# A nanobody against ferrous iron transport protein A

The surface this nanobody covers on ferrous iron transport protein A, from a Bacillota bacterium, runs across the target's strands and onto its lysine- and arginine-rich tail. Every structure and outcome here is a model prediction, and experiments might show something different.

The target: MNLLAAFPGKRYIVLKIKDAKVRQQANSLGIGEGEDVYCVARQKGGPVIIGSGGQLVAVGGEVARSIQIAPLRTKRK

The starting binder: QVQLQESGGGLVQPGGSLRLSCAASGSIFSFWRMGWYRQPPGKQREWVATITRTDDIFYADSVKGRFAISRDNAKNTVYLQMNDLKPEDTAVYYCNARYYPFSSWGQGTQVTVSS

In silico complex, binder last:
């Protein structure tokens, strides 16, 4: 799934950012392959508001669509 | 805070195998997300693998099917089994631990894949 499909209140791991330019820009904001993100809010078509490394970051819809993610479980039980 | 120490790096021929270990000390290890990253010569550090506190496992595409991450919470250790090694796997490998807002990195261990 991509970041544009993230649901508020859920955590995700970033699996892949194909475009090198997007990856470099995302890395400067603390968004990288193997990193956790928390979806705070989203608007249809973007932006997606995420928490990463203790910061809130707005990710535009086109960029969000290019970021592959997977959901993370928040608790064991 | 958790302190990390990597071991198991070395020189290996293409097609060979190595197992990296990352021993953690300090805080409660079982609540930490553990990962491996690597920095190839002259390149930026890149993600390799992650094991979550709930034992979900994720890999970068470049290592899928060749590398296996695991953890032993009783030993406070995470492992990276590297098989079918290629010259492009040559890098300094770093262990990473995360428990928001805390993050810790090891010093790194060199892996060189060369004939």
């Amino acid at each position: 799934m991509n970041l544009l499909a993230a649901f508020p209140g859920k955590r995700y791991i970033v699996l892949k950012i194909k475009d090198a330019k997007v990856r470099q820009q995302a890395n400067s904001l603390g968004i990288g392959e193997g990193e956790d993100v928390y979806c705070v809010a989203r608007q249809k078509g973007g932006p997606v508001i995420i928490g990463s490394g203790g910061q809130l970051v707005a990710v535009g819809g086109e960029v969000a669509r290019s970021i592959q993610i997977a959901p993370l479980r928040t608790k064991r039980k | 805070q958790v302190q990390l120490q990597e071991s198991g790096g070395g020189l290996v021929q293409p097609g060979g195998s190595l197992r990296l270990s990352c021993a953690a000390s300090g805080s409660i290890f079982s609540f930490w997300r553990m990962g491996w990253y690597r920095q190839p010569p002259g390149k930026q550090r890149e993600w390799v693998a992650t094991i979550t506190r709930t034992d979900d496992i994720f890999y970068a595409d470049s290592v899928k099917g060749r590398f296996a991450i695991s953890r032993d919470n009783a030993k406070n250790t995470v492992y990276l089994q590297m098989n079918d090694l290629k010259p492009e796997d040559t890098a300094v490998y770093y262990c990473n631990a995360r428990y928001y807002p805390f993050s810790s990195w090891g010093q790194g261990t060199q892996v060189t894949v060369s004939s």

Numbering is sequential along each chain, not by an antibody scheme. Initially, the binder's W47, T50 and F58 cover the target's hydrophobic patch around I13 and L15. Binder R33 and R98 meet the target's acidic D36 and E35, while the CDR2 loop follows the tail. Each variant is made from, and compared with, the best design so far: the incumbent.

## T50N + R53Y + Y100M

In the binder's CDR2, T50 rests against target I13 and R53 hydrogen-bonds with target T74 and R76. In CDR3, Y100 grazes target G53 and G54. Do these mutations make the predicted association less stable?

Yes, far less. No reliable binding arrangement emerges, so there are no new contacts to read and no single mutation to blame.

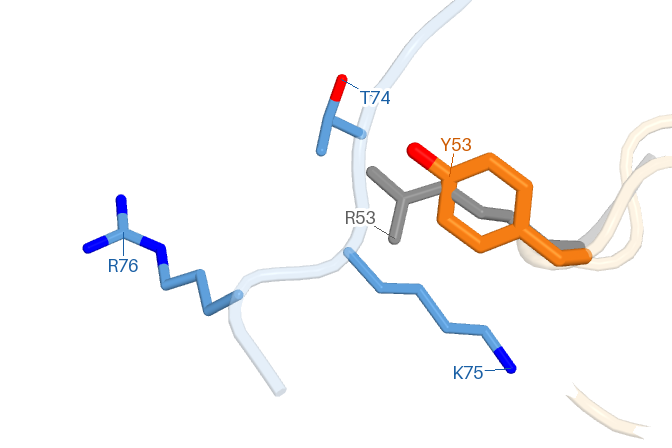
R53Y near target T74, K75 and R76, with the old side chain gray, the new one orange and target residues blue. Throughout, dashed lines are the polar contacts of just the one model drawn; the discussion ignores those that don't recur across predictions.

## D56Q

Binder D56, in CDR2, forms a salt bridge with target R73. With glutamine there, is the binder predicted to attach better?

Yes, and this variant becomes the incumbent. Q56 hydrogen-bonds to the backbone of target P71 and R73 and lies against L72 and R73, while binder T54 gains a bond to the R73 backbone. The longer, neutral amide probably holds the tail's main chain better than a charge pair holds its flexible side chain.

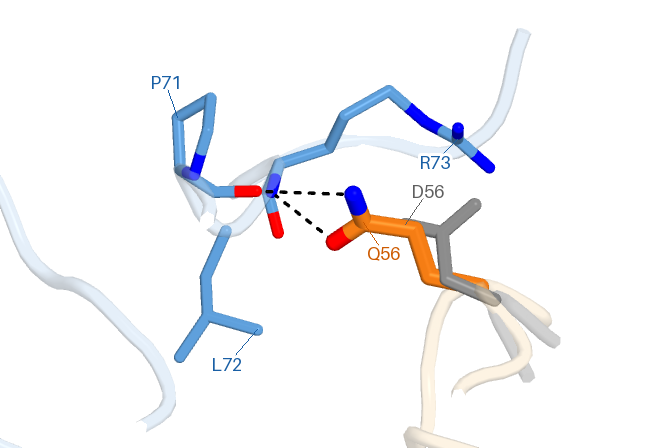
D56Q with target P71, L72 and R73.

## T54I

Binder T54 hydrogen-bonds with target R73 and touches the tail from there to R76. Is the isoleucine version a better binder in the model?

No, they are on par. I54 loses the bonds to R73 but keeps most tail contacts, and its backbone bonds to target R76. The hydroxyl seems dispensable.

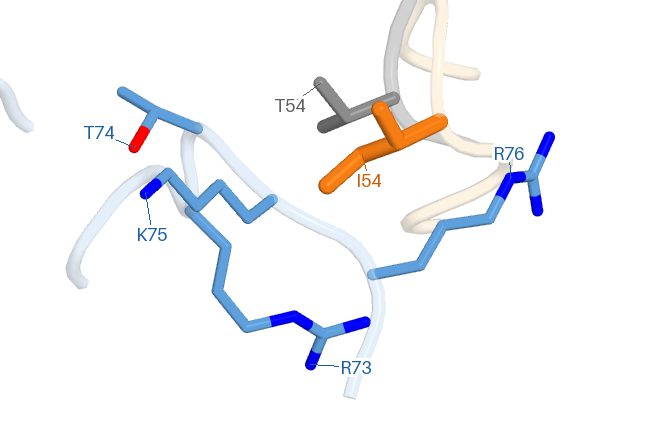
T54I with target R73 through R76.

## R98Y

Binder R98, in CDR3, makes a salt bridge with target E35. Would tyrosine be a step backward?

Yes, predicted binding worsens. Y98 makes a backbone hydrogen bond to target Q55, but the salt bridge goes, as does binder Y37's bond to E35. A neutral ring presumably suits this acidic patch less well than a positive charge.

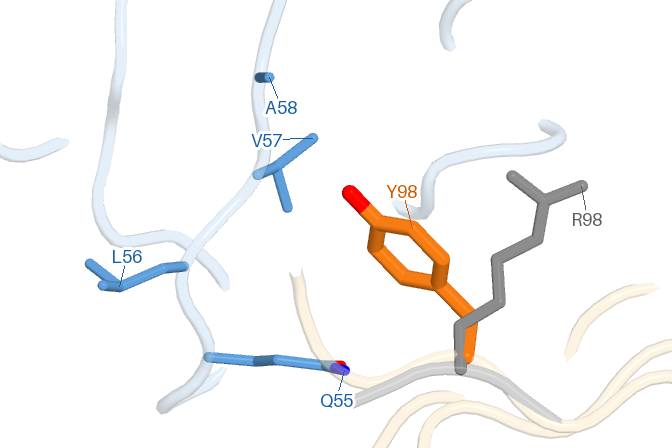
R98Y with target Q55, L56, V57 and A58, the old binder laid onto the new pose.

## R98K

Start again from binder R98 paired with target E35. Does lysine hurt or help?

Neither, the model says. K98 keeps the salt bridge, suggesting that the charge matters more than arginine's particular shape.

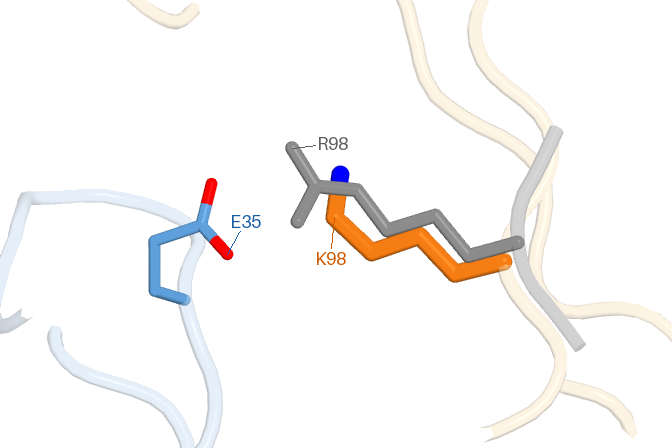
R98K with target E35.

## R53P

Binder R53 hydrogen-bonds to the backbone of target T74 and, through its own backbone, to R76. Does proline destabilize the association?

No, computed stability is about the same. P53 trades those bonds for a backbone bond to target K75, so the arginine appears to contribute little.

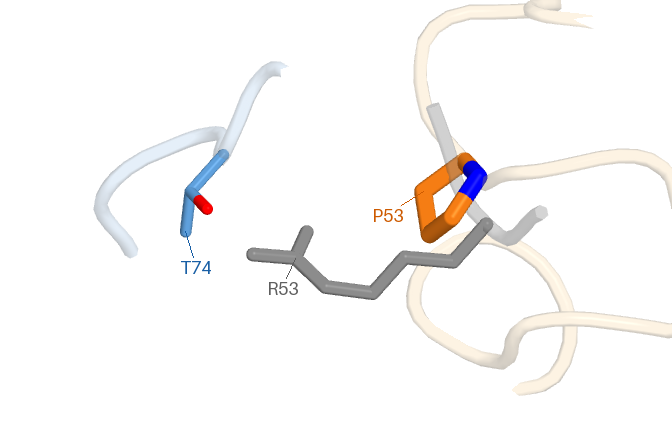
R53P with target T74.

## T52P

Next door in CDR2, binder T52 just brushes target L72. Does the binder attach better with proline here?

No, it is predicted to attach far less well. P52 presses against L72, but binder R53 and T54 lose backbone bonds to the tail, and R33 loses its bond to target G34. Binder R33 and R53 also approach the like charges of target R11 and R73. Proline's rigid ring may distort the loop.

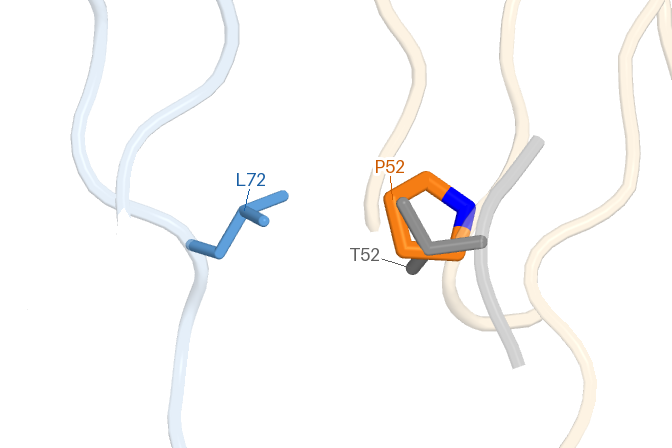
T52P with target L72.

## R53Q

Return to binder R53 and its bonds to target T74 and R76. Does the glutamine version beat the incumbent?

No, their predicted binding is comparable. Q53 loses the T74 bond and retains the one to R76, which uses the binder's backbone and needs no particular side chain.

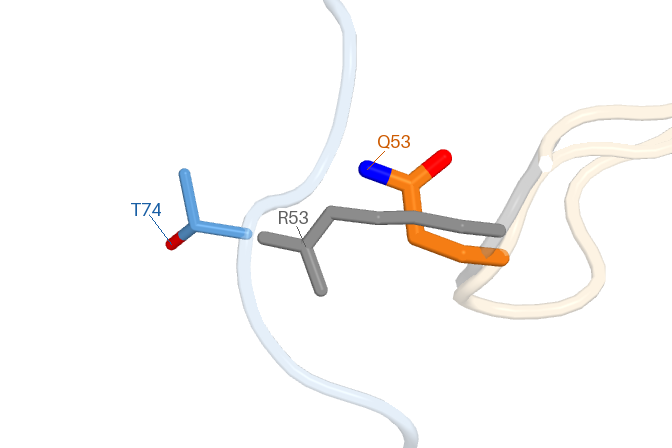
R53Q with target T74.

## T52L

Binder T52 has only that glancing contact with target L72. Would leucine set the binder back?

No, in the model it is more like standing still. L52 settles against L72, and binder R33 against target E35, but binder Y37, R53 and T54 lose hydrogen bonds. Gains and losses plausibly cancel.

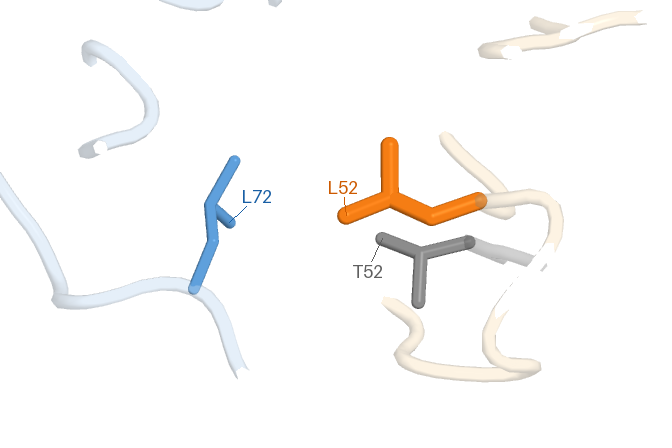
T52L with target L72.

## R53N

Consider binder R53 again, bonded to target T74 and R76. Does asparagine help or hurt predicted binding?

Neither. Like glutamine, N53 keeps just the backbone bond to R76, further evidence that this position is tolerant.

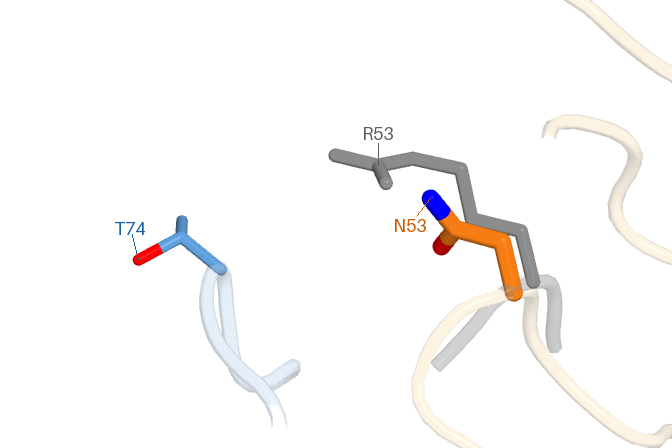
R53N with target T74.

## F29S

Binder F29, in CDR1, makes no lasting contact with the target. Does serine make the association less stable?

No, it is predicted to become more stable, and this variant, carrying D56Q + F29S, is the new incumbent. S29 makes no lasting contact either. However, binder W32 now leans on target R11 and hydrogen-bonds to D36, while binder R33 takes over the E35 salt bridge from R98. The effect looks indirect: removing the bulky ring may let CDR1 settle differently.

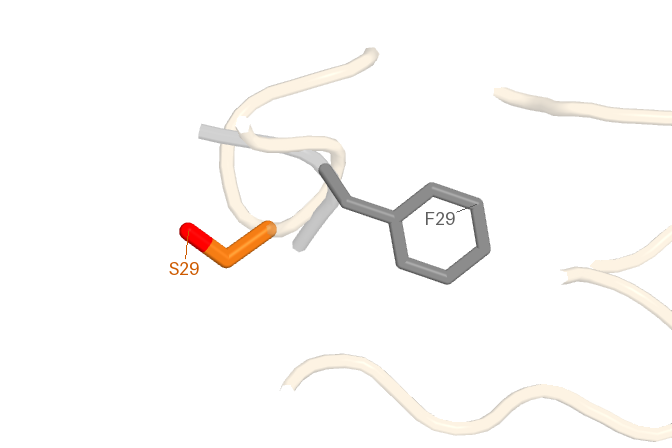
F29S, with no target residue close enough to be drawn.

## T54Y + D55L + F58A

Binder T54 follows the target's tail, D55 pairs with target R76, and F58 covers target I13, L15, A70 and L72. Does the binder attach better after all three mutations?

No, modelled attachment is far weaker. The binder shifts: Y54 meets target R11, L55 only skims K75, and A58 keeps just I13. Despite new contacts elsewhere, binder W32 loses its hold and Q56 its bond to target P71. Stripping the hydrophobic patch of its aromatic cover is a plausible cause, but the mutations cannot be separated.

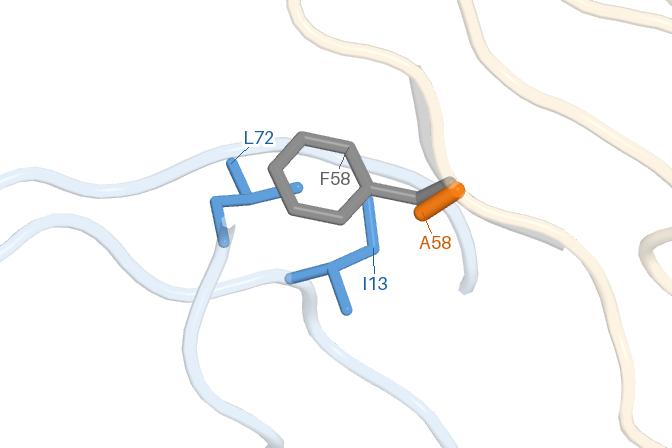
F58A with target I13 and L72, the old binder laid onto the new pose.

## W32L + R53D + T54V

Binder W32 contacts target R11 and D36, R53 now hardly reaches T74, and T54 lies along the tail, bonded to R73. Is this version a better binder than the incumbent?

Yes, by prediction, and it takes over. L32 spans target R11, D36, T74 and R76. D53 touches T74 and K75 and bonds to the K75 backbone, while V54 rests against R73 and T74. Binder T52 gains contact with L72 and a bond to the R73 backbone. An acid may suit the basic tail, though it forms no salt bridge, and the credit belongs to the set.

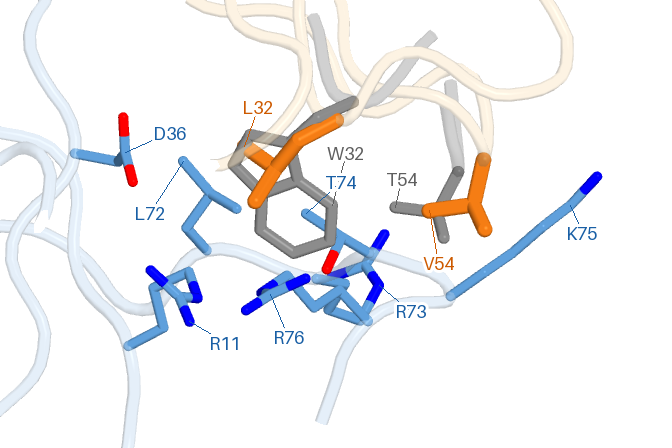
W32L and T54V with target R11, D36 and L72 through R76.

## R33N + D53S + F58Y

Binder R33 pairs with target D36, D53 holds T74 and K75, and F58 covers I13 and L15. Would these mutations be a step backward?

Yes, predicted binding worsens sharply. Y58 adds contact with target A70 and a bond to the P71 backbone, but N33 and S53 scarcely reach the target, and binder L32 lets go of the tail. Since position 53 has been tolerant, the lost R33 salt bridge is a reasonable suspect, though it is not tested alone.

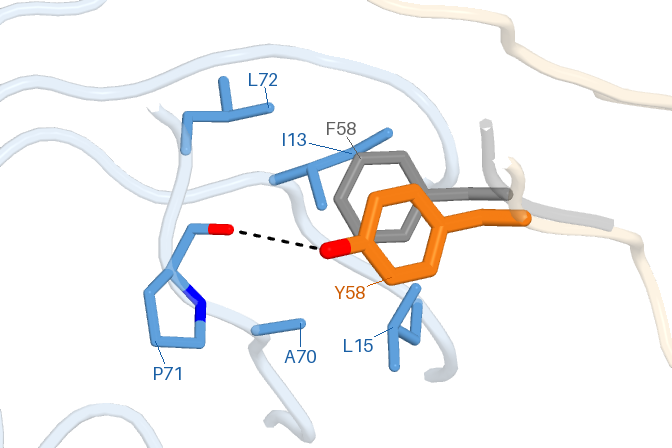
F58Y with target I13, L15, A70, P71 and L72.

## L32D

Binder L32 sits among target R11, D36, T74 and R76. With arginines so close, does aspartate hurt or help?

It hurts predicted binding. D32 forms a salt bridge with R11 and still touches T74, but loses D36 and R76, and binder Y100 loses its hydrogen bonds to target R11 and D36. This spot probably prefers nonpolar bulk, and the target's D36 may repel another acid.

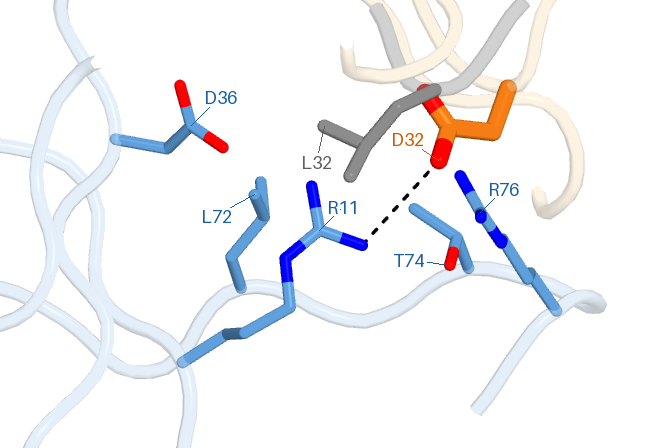
L32D with target R11, D36, L72, T74 and R76.

## T52D

Binder T52 now touches target L72 and T74 and bonds to the R73 backbone. Does aspartate leave the association less stable?

Yes, much less in the model. D52 keeps only L72, binder L32 loses the tail, and binder Y100 loses its bond to target R11. Leucine was tolerated here earlier, so the likely trouble is a charge placed against hydrophobic L72.

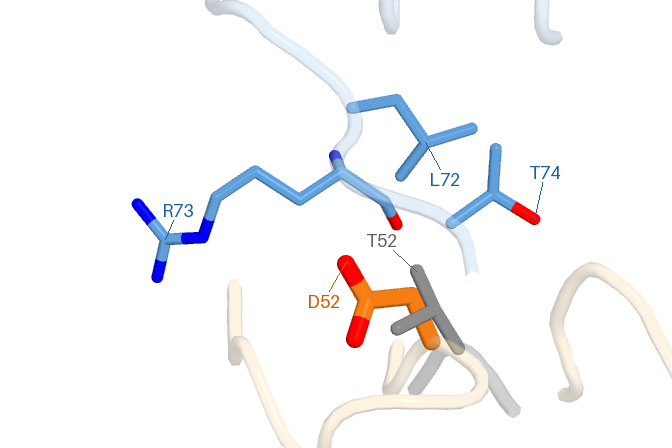
T52D with target L72, R73 and T74.

## R98L

In the incumbent, binder R98 forms its salt bridge with target D36. Does leucine give better attachment?

No, predicted attachment is weaker. L98 makes only slight contact with D36, binder L32 loses target R11 and D36, and binder Y100 loses its bond to R11. As with tyrosine, removing the positive charge seems to unsettle neighboring contacts.

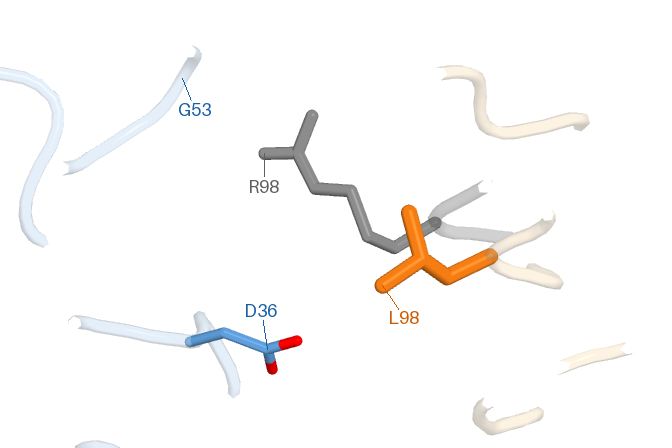
R98L with target D36 and G53.

## What this target wants

The best design carries F29S + W32L + R53D + T54V + D56Q. It is predicted to bind far better than the start, with a confidently modelled interface.

Its sequence: QVQLQESGGGLVQPGGSLRLSCAASGSISSFLRMGWYRQPPGKQREWVATITDVDQIFYADSVKGRFAISRDNAKNTVYLQMNDLKPEDTAVYYCNARYYPFSSWGQGTQVTVSS

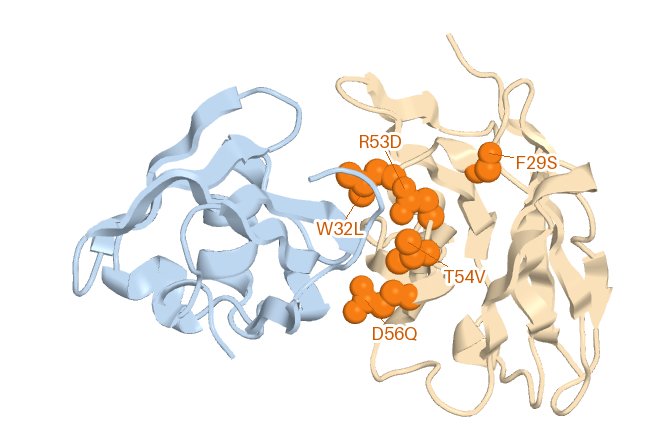
The final complex, with the target pale blue, the binder pale orange and side chains that differ from the start as orange spheres.

At the target's acidic patch, the predictions favor a positive charge at binder position 98 and, less certainly, at 33. Beside them, nonpolar L32 and hydrogen-bonding Y100 engage target R11 and D36, apparently helped by a small residue at binder position 29.

Along the tail, they favor hydrogen bonds to the target's backbone, supplied by binder T52, D53 and especially Q56. Positions 53 and 54 accept several side chains. Binder W47, T50 and F58 cover the hydrophobic patch and D61 pairs with target K16, though none is tested alone.

The predictions argue against proline or aspartate at binder position 52, aspartate at 32, and uncharged side chains at 98. A salt bridge is not automatically a gain here: the model prefers leucine at 32 and glutamine at 56 to aspartates that form one.